# Minibinder variants against a bacterial polyketide cyclase family protein

The target is a bacterial protein of the polyketide cyclase / dehydrase and lipid transport family.

Target sequence: MKLTRILCLVMLAGLGSIQLNAQKSNANVTLTKLVDTSADNVWNKLRQLDDIDKYSSVIAKVKWTGEKGIGGQRICTSADGQGYFKESIIGFDDQNRTYTYALIEGVPAKGMVNNFKVIDLGYQKSMIVWTSSYEKFMKNPQMNEEQFLGFLNQSAGEMINNVAIAAAK

Starting binder: MDEKKVEELVKFAKNNPEEVIKFFEEKGIKLTKEQVKDLIKYLKTKDRKEKDKFLEELEKKENAATFFEALAYLKLILQQ

Structure prediction before any mutation:
């Protein structure tokens, strides 16, 4: 009785329609990186959008078109010379430290949408969360789906680690 | 933030882990009973260095993103 009232007061700091934009845990890939710096420091790196080649050994350069934000596109030239990724920013939220981008070209998956999010843990701690979801893996001569998932884990893992290192300096 | 609020929350959560799970499910965050125990342990720990080391252990666990979203939400509520 009294403990239930206390929990209600603590858990309902405002009126009761606080909604978290929780990511569903059904993404094809979810990666996390705990960072010993503020969420703002990490977000200040991620929100630049057009410099992701700094953090990736698989991207040689980025060419940006359009505005920096929703509707902008980045063409990421592959470092091995075998192709490119064309990505469109479809969601951007500075307040919640998150952005969403769609893979338009360059991957063997239909409907692929990726997200970066920075969780503020306070006390100079934060967490980068990267997710990738796609509707269908497309059969192709370069790789099977297991190899594709391995590539996503490896390349995005490198990127979030390097962002974390750069943000913590 | 009021340490009494944190102590009362810890006591409630220890005795009523199912209610904590239900609260977060209504917000789209699905915690396991083990994750509720980890949340309680984190909140109970006073030493900053021990808290930080525990965060590193928690990051390596399965479904860490879900846990850290719940932790961040609680920190937001308790700071208000």
């Amino acid at each position: 009785m009294k403990l239930t009232r206390i929990l209600c007061l603590v858990m309902l700091a405002g009126l009761g329609s606080i909604q978290l934009n929780a990511q569903k845990s059904n993404a094809n890939v979810t990666l996390t990186k705990l960072v010993d710096t503020s969420a703002d420091n990490v977000w200040n790196k991620l929100r630049q959008l057009d410099d992701i080649d700094k953090y990736s050994s698989v991207i040689a350069k980025v060419k940006w078109t359009g505005e920096k934000g929703i509707g902008g596109q980045r063409i990421c030239t592959s470092a091995d010379g075998q192709g490119y990724f064309k990505e469109s920013i479809i969601g951007f939220d500075d307040q919640n430290r998150t952005y969403t981008y769609a893979l338009i070209e360059g991957v063997p998956a239909k409907g692929m949408v990726n997200n970066f999010k920075v969780i503020d843990l306070g006390y100079q701690k934060s967490m980068i969360v990267w997710t990738s979801s796609y509707e269908k893996f497309m059969k192709n001569p370069q790789m099977n789906e297991e190899q594709f998932l391995g590539f996503l884990n490896q390349s995005a893992g490198e990127m979030i680690n390097n962002v974390a290192i750069a943000a913590a300096k | 933030m009021d340490e009494k609020k944190v102590e009362e929350l810890v006591k409630f959560a220890k005795n009523n882990p199912e209610e904590v799970i239900k609260f977060f499910e209504e917000k789209g965050i699905k915690l396991t009973k083990e994750q509720v125990k980890d949340l309680i342990k984190y909140l109970k720990t006073k030493d900053r260095k021990e808290k930080d080391k525990f965060l590193e252990e928690l990051e390596k666990k399965e479904n860490a993103a879900t846990f850290f979203e719940a932790l961040a939400y609680l920190k937001l509520i308790l700071q208000q």

All structures and outcomes here are computed rather than measured, with each change in binding reflecting how a predictive model scores that variant's interface.

## Helices 4 and 5

What happens when the starting binder, our first incumbent, receives F68→N and E69→G in helix 5?

Prediction: Computed binding goes down sharply. In the incumbent, binder F68 rests against the target's L121 and M127, while binder E69 touches target I119 and forms a salt bridge with target K117. The variant cannot be placed reliably on the target. Polar asparagine is probably a poor partner for that hydrophobic patch, and glycine offers no charge, so either mutation could be responsible.

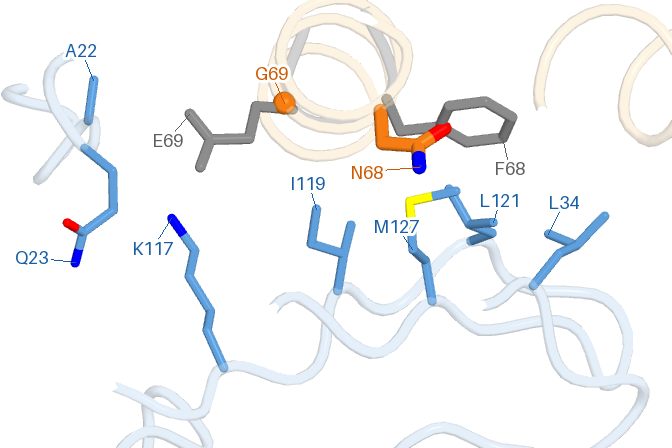
F68→N and E69→G overlaid on the incumbent's pose, with old side chains in gray, new ones in orange, and target residues including K117, I119, L121 and M127 in blue. The close-ups each come from a single predicted structure, whose polar contacts are dashed; the text counts only contacts that most of the models share.

How does the binder fare with E56→D in helix 4 and A64→P in helix 5?

Prediction: It is far inferior by the score. Binder E56 and A64 only graze target L34 and T32, respectively, which hardly explains why the variant has no dependable bound structure. Proline can distort a helix and aspartate favors helices less than glutamate does, so the cost may lie in the binder's own shape.

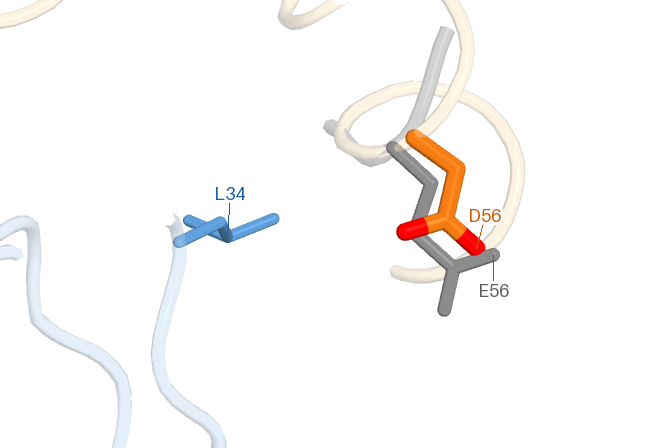
E56→D beside target L34, overlaid on the incumbent's pose.

What follows from R48→P in helix 4 together with E69→G?

Prediction: Predicted affinity is much lower. In the incumbent, binder R48 lies against target Y123 and binder E69 pairs with target K117. Both long side chains give way to residues that tend to unsettle helices, and the binding position becomes uncertain. Lost contacts and a weakened fold are both plausible causes.

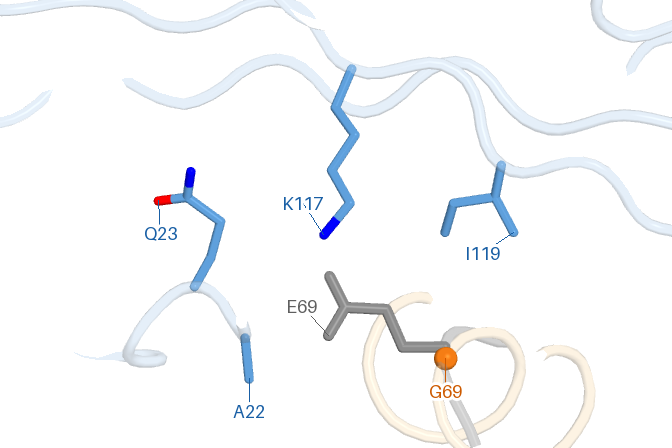
E69→G overlaid on the incumbent's pose, near target K117 and I119.

How does F68→N do alongside another helix 5 mutation, Y73→F?

Prediction: The pair is predicted to diminish binding greatly. Binder Y73 sits against target I18 and L20, and phenylalanine keeps its ring while dropping the hydroxyl. Removing the binder's F68 ring from target L121 and M127 is chemically more drastic, but no trustworthy complex emerges and the two effects cannot be separated.

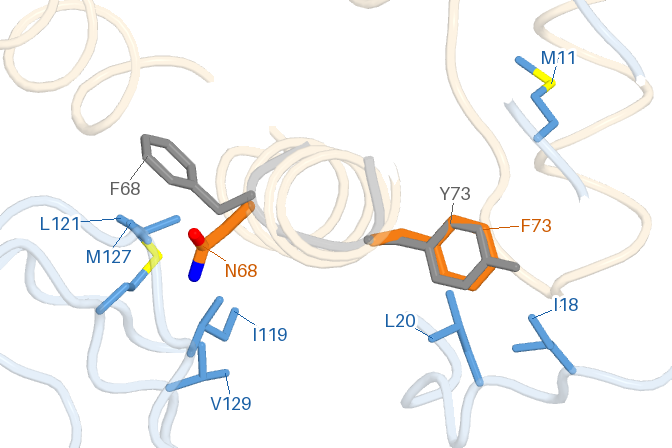
F68→N and Y73→F overlaid on the incumbent's pose, with target residues including I18, L20, L121 and M127.

And if F68→N is combined with E56→D?

Prediction: Computed binding again falls steeply, leaving the starting design as the incumbent. Binder position 56, which only skims target L34, gets a shorter acid, while position 68 loses its aromatic ring. Every variant carrying N68 lacks a reliable placement, which suggests that the target's L121 and M127 need a hydrophobic partner, although the mutation is never tested alone.

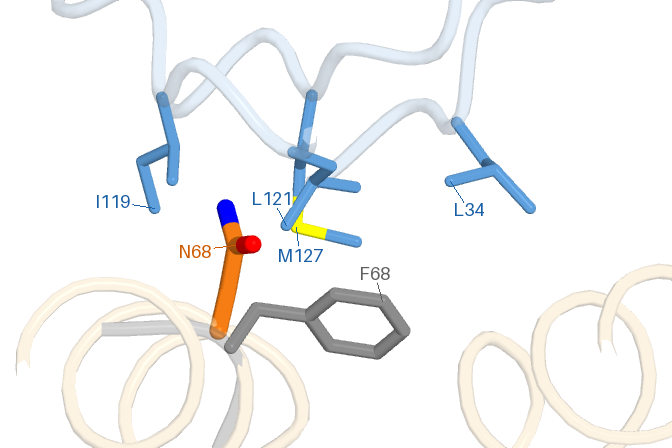
F68→N overlaid on the incumbent's pose, among target L34, I119, L121 and M127.

## Helices 1 and 2, the loop and the flank of helix 5

What is the effect of L9→I in helix 1 with I29→L in the loop after helix 2?

Prediction: Predicted affinity is higher, and both mutations pass into the new incumbent. Binder L9 has no consistent partner on the target, whereas I9 reaches target L3. Binder I29 leans on target L20, while L29 only brushes target L20 and A22. Both swaps change branching while preserving size and hydrophobicity, so a better fit to the target's nonpolar N-terminal stretch is one possible reason.

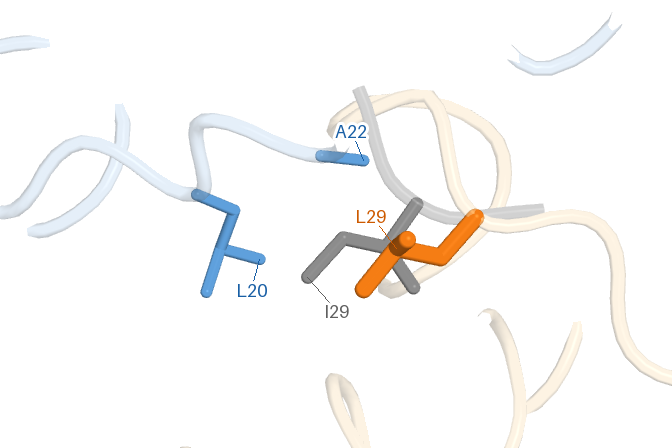
I29→L beside target L20 and A22.

Where do F24→M in helix 2 and L71→V in helix 5 leave the binder?

Prediction: The variant is far inferior to the incumbent by the score. Neither side chain at binder position 24 keeps contact with the target, and valine loses only the light touch of binder L71 on target L121. The contacts do not explain so large a drop; disturbed packing within the binder might.

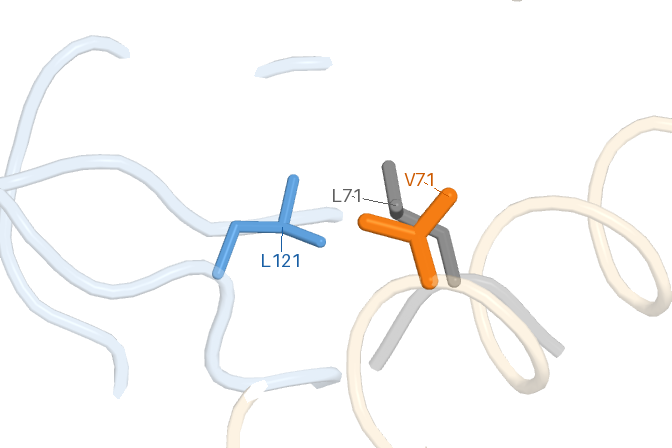
L71→V near target L121.

What about L71→K and L76→I, both in helix 5?

Prediction: Computed binding goes down a long way. Binder L71 and L76 make glancing contact with target L121 and I18, respectively, and the variant's contacts are too uncertain to read. Lysine may bring charge into a spot that favors leucine, while isoleucine, branched close to the backbone, may suit the helix less well.

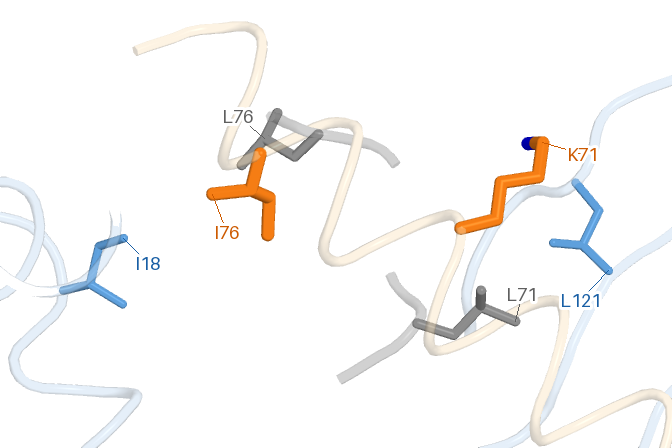
L76→I and L71→K with target I18 and L121.

How does L71→A perform with I77→M, farther along the same helix?

Prediction: Predicted affinity is lower, and the incumbent stays. Binder I77 touches target V10, and the longer methionine also reaches target M11 and L15. Binder L76 settles onto target I18 as well, but A71 loses touch with target L121. The added contacts bring no net benefit. All the variants that replace binder L71 fall behind, hinting at a structural role, though each carries a second mutation.

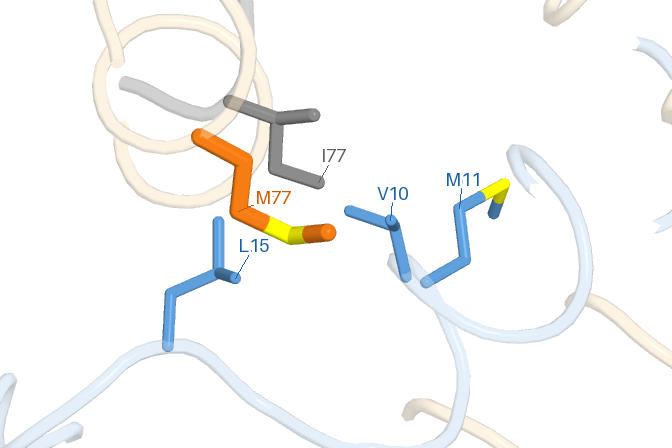
I77→M with target V10, M11 and L15.

## Helix 1 and the charged positions of helices 4 and 5

What comes of I9→F in helix 1 and D52→T in helix 4?

Prediction: Together they are predicted to diminish binding severely. In the incumbent, binder I9 meets target L3, and binder D52 lies against target K125 in a salt bridge. Threonine cannot supply that charge, and phenylalanine may be too bulky for position 9. Either could explain why no convincing bound arrangement is found.

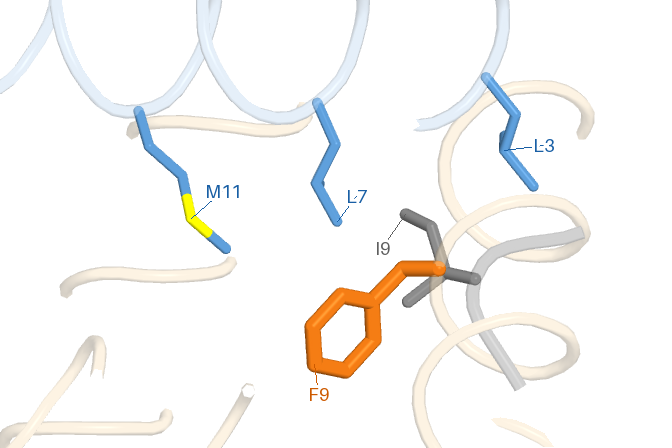
I9→F near target L3, L7 and M11.

How does the binder respond to R48→K and E69→D, which both preserve charge?

Prediction: Predicted affinity is far lower. Lysine lacks the flat guanidinium group of binder R48, the partner of target Y123. Aspartate has less reach than binder E69, which extends to target K117 and I119. The variant's placement is unreliable, so charge alone seems insufficient at one or both positions.

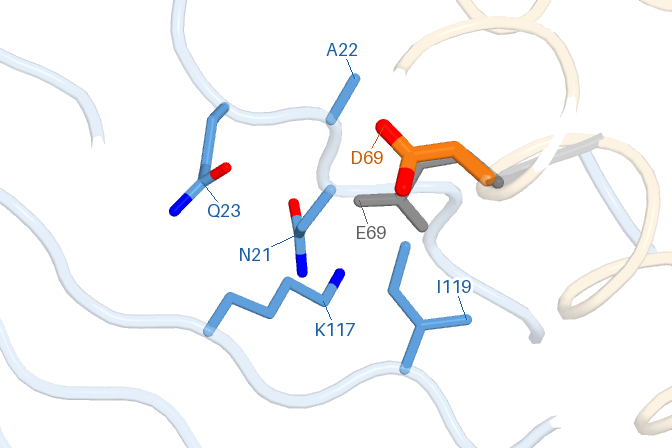
E69→D overlaid on the incumbent's pose, near target K117 and I119.

What do E8→M in helix 1 and K75→L in helix 5 do?

Prediction: Computed binding goes up, and this variant becomes the incumbent. Binder E8 only skims target K2, L3 and I6, whereas methionine nestles against target I6. Binder L75 gives up the lysine's hydrogen bond to the backbone of target L121 but stays in contact with that residue. Matching nonpolar side chains to nonpolar neighbors probably helps, though neither mutation can take the credit alone.

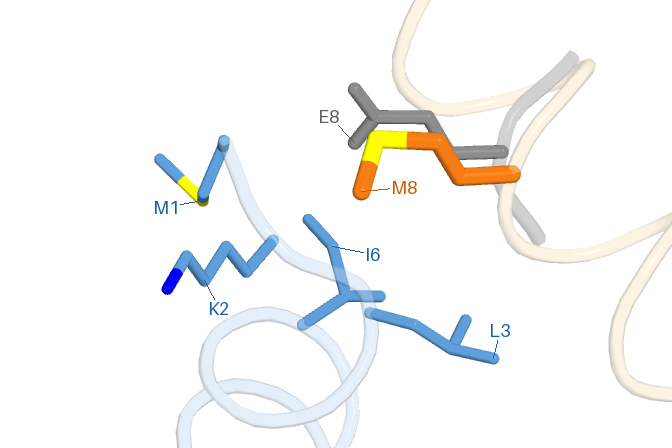
E8→M with target M1, K2, L3 and I6.

How do A13→L in helix 1 and L76→K in helix 5 compare with that incumbent?

Prediction: The variant is superior by the score, so both mutations are carried forward. Binder position 13 has no lasting target contact before or after, and K76 gives up the leucine's contact with target I18. The contacts leave this gain unexplained. Leucine might fill space within the binder while lysine faces solvent.

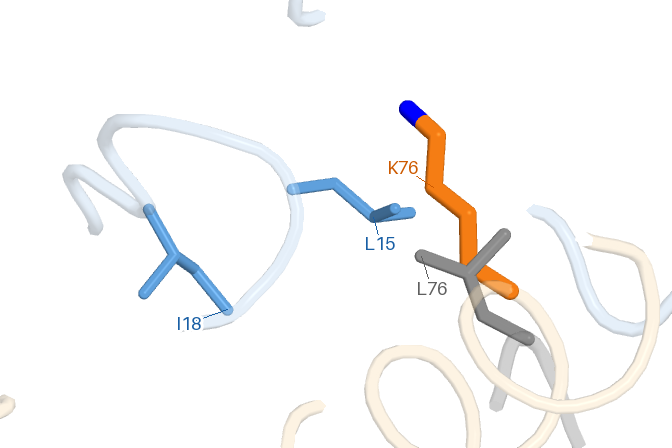
L76→K near target L15 and I18.

## The binder's faces toward the target's strands and N-terminal region

What results from L29→A in the loop and L55→E in helix 4?

Prediction: Computed binding goes down. Binder A29 still touches target L20, as leucine does. Binder L55 grazes target L34 and K125, and E55 forms a salt bridge with that lysine, but binder D52 no longer nestles against it. Binder K5, M8 and F12 gain contacts with target M11, C8 and L9, respectively. The new acid may compete with D52, or alanine may cover target L20 less well.

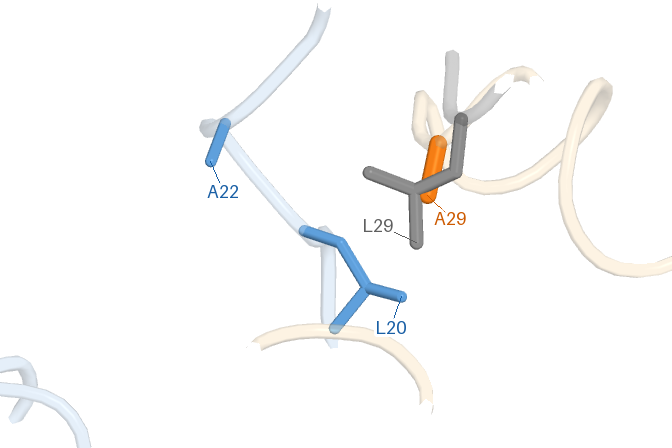
L29→A beside target L20 and A22.

What if the binder takes E59→F in helix 4 and Y73→W in helix 5?

Prediction: Predicted affinity is much lower. Binder E59 hydrogen bonds to target T32 and the backbone of target K33 and L34, and also lies against target M127. Phenylalanine's side chain can make none of those bonds. Tryptophan also adds bulk where binder Y73 meets target I18. With no dependable complex to inspect, the lost hydrogen bonds remain a likely but unproven cause.

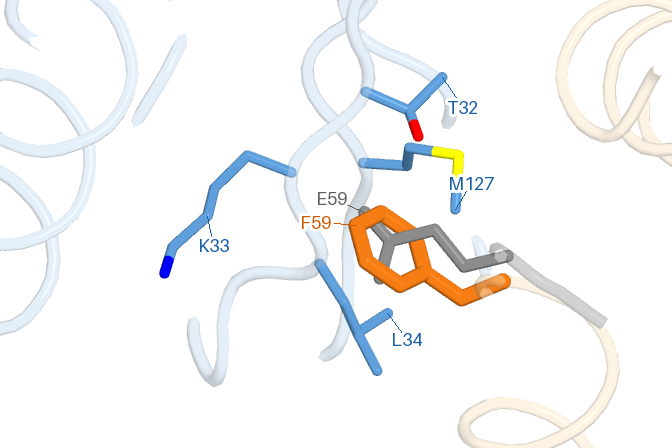
E59→F with target T32, K33, L34 and M127.

How does K11→F in helix 1 fare with F68→W in helix 5?

Prediction: This variant is far inferior by the score. Binder position 11 has no regular target partner in either form. Binder F68 touches target L34, L121 and M127, but tryptophan keeps only M127, and the binder shifts. Its F12 and I77 pick up target L12 and its F23 picks up target A13, while its E59, A65 and E69 lose their packing with target M127, V129 and I119, respectively. The larger ring may pry the binder away from the strands.

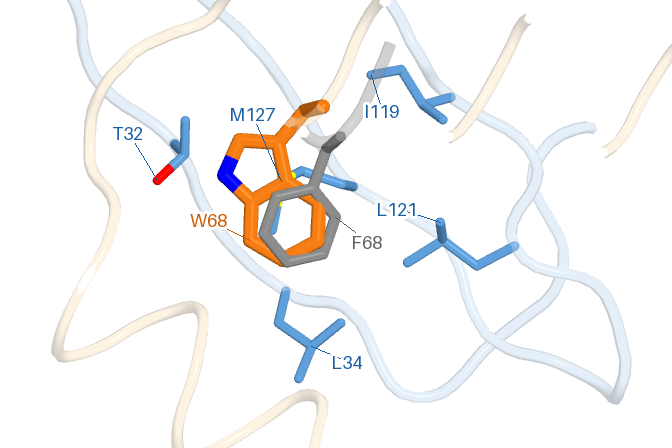
F68→W among target T32, L34, I119, L121 and M127.

What happens with F23→L in helix 2 and E69→G in helix 5?

Prediction: The pair is predicted to diminish binding greatly, and the incumbent stands. Binder position 23 keeps its contact with target L12, but G69 loses the salt bridge to target K117 and only brushes target L20 and I119. New contacts from binder M8 to target C8, and from binder F12 to target L9 and L12, do not compensate. Losing the glutamate is the likelier cause, in keeping with the other variants at position 69.

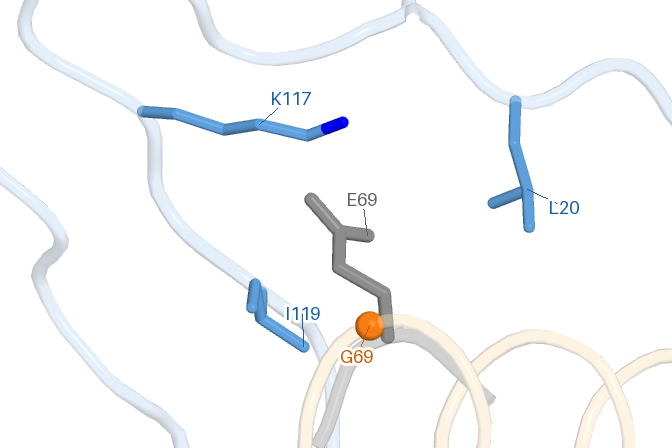
E69→G near target L20, K117 and I119.

## The interface as a whole

The best design overall carries E8→M, L9→I, A13→L, I29→L, K75→L and L76→K. Its predicted affinity is far higher than that of the start, and its interface is modelled with confidence.

Final sequence: MDEKKVEMIVKFLKNNPEEVIKFFEEKGLKLTKEQVKDLIKYLKTKDRKEKDKFLEELEKKENAATFFEALAYLLKILQQ

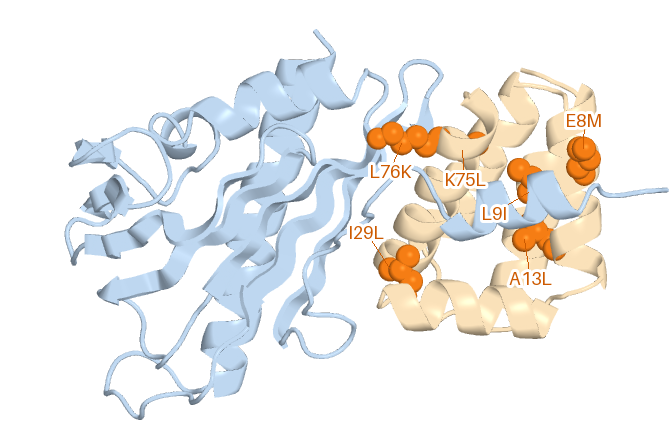
The whole final complex, with the target in pale blue, the binder in pale orange, and side chains that differ from the start as orange spheres.

Along the target's strands, the predictions favor hydrophobic contacts flanked by well-placed acids. The binder does best with phenylalanine at 68 against target L34, L121 and M127, supported by alanine at 65 on target V129 and leucine at 75 on target L121. Binder E59 supplies hydrogen bonds to the target's T32 to L34, binder D52 and E69 pair with target K125 and K117, and binder R48 rests on target Y123.

Toward the target's N-terminal region, they favor mostly nonpolar side chains. In the final model, binder M8 meets target L7, binder I9 and I77 meet target M11, and binder F12 meets target L3 and C8. Binder F23, L29 and Y73 cover target L12, L20 and I18, respectively.

Because mutations come in pairs, advice on single positions is inferred. The predictions disfavor a polar or larger residue at binder position 68, shortening or removing E69, replacing the acids at 52 and 59, exchanging L71, and putting proline into helices 4 and 5. Extra hydrophobic contacts near the target's N-terminus are not expected to make up for a weaker hold on its strands.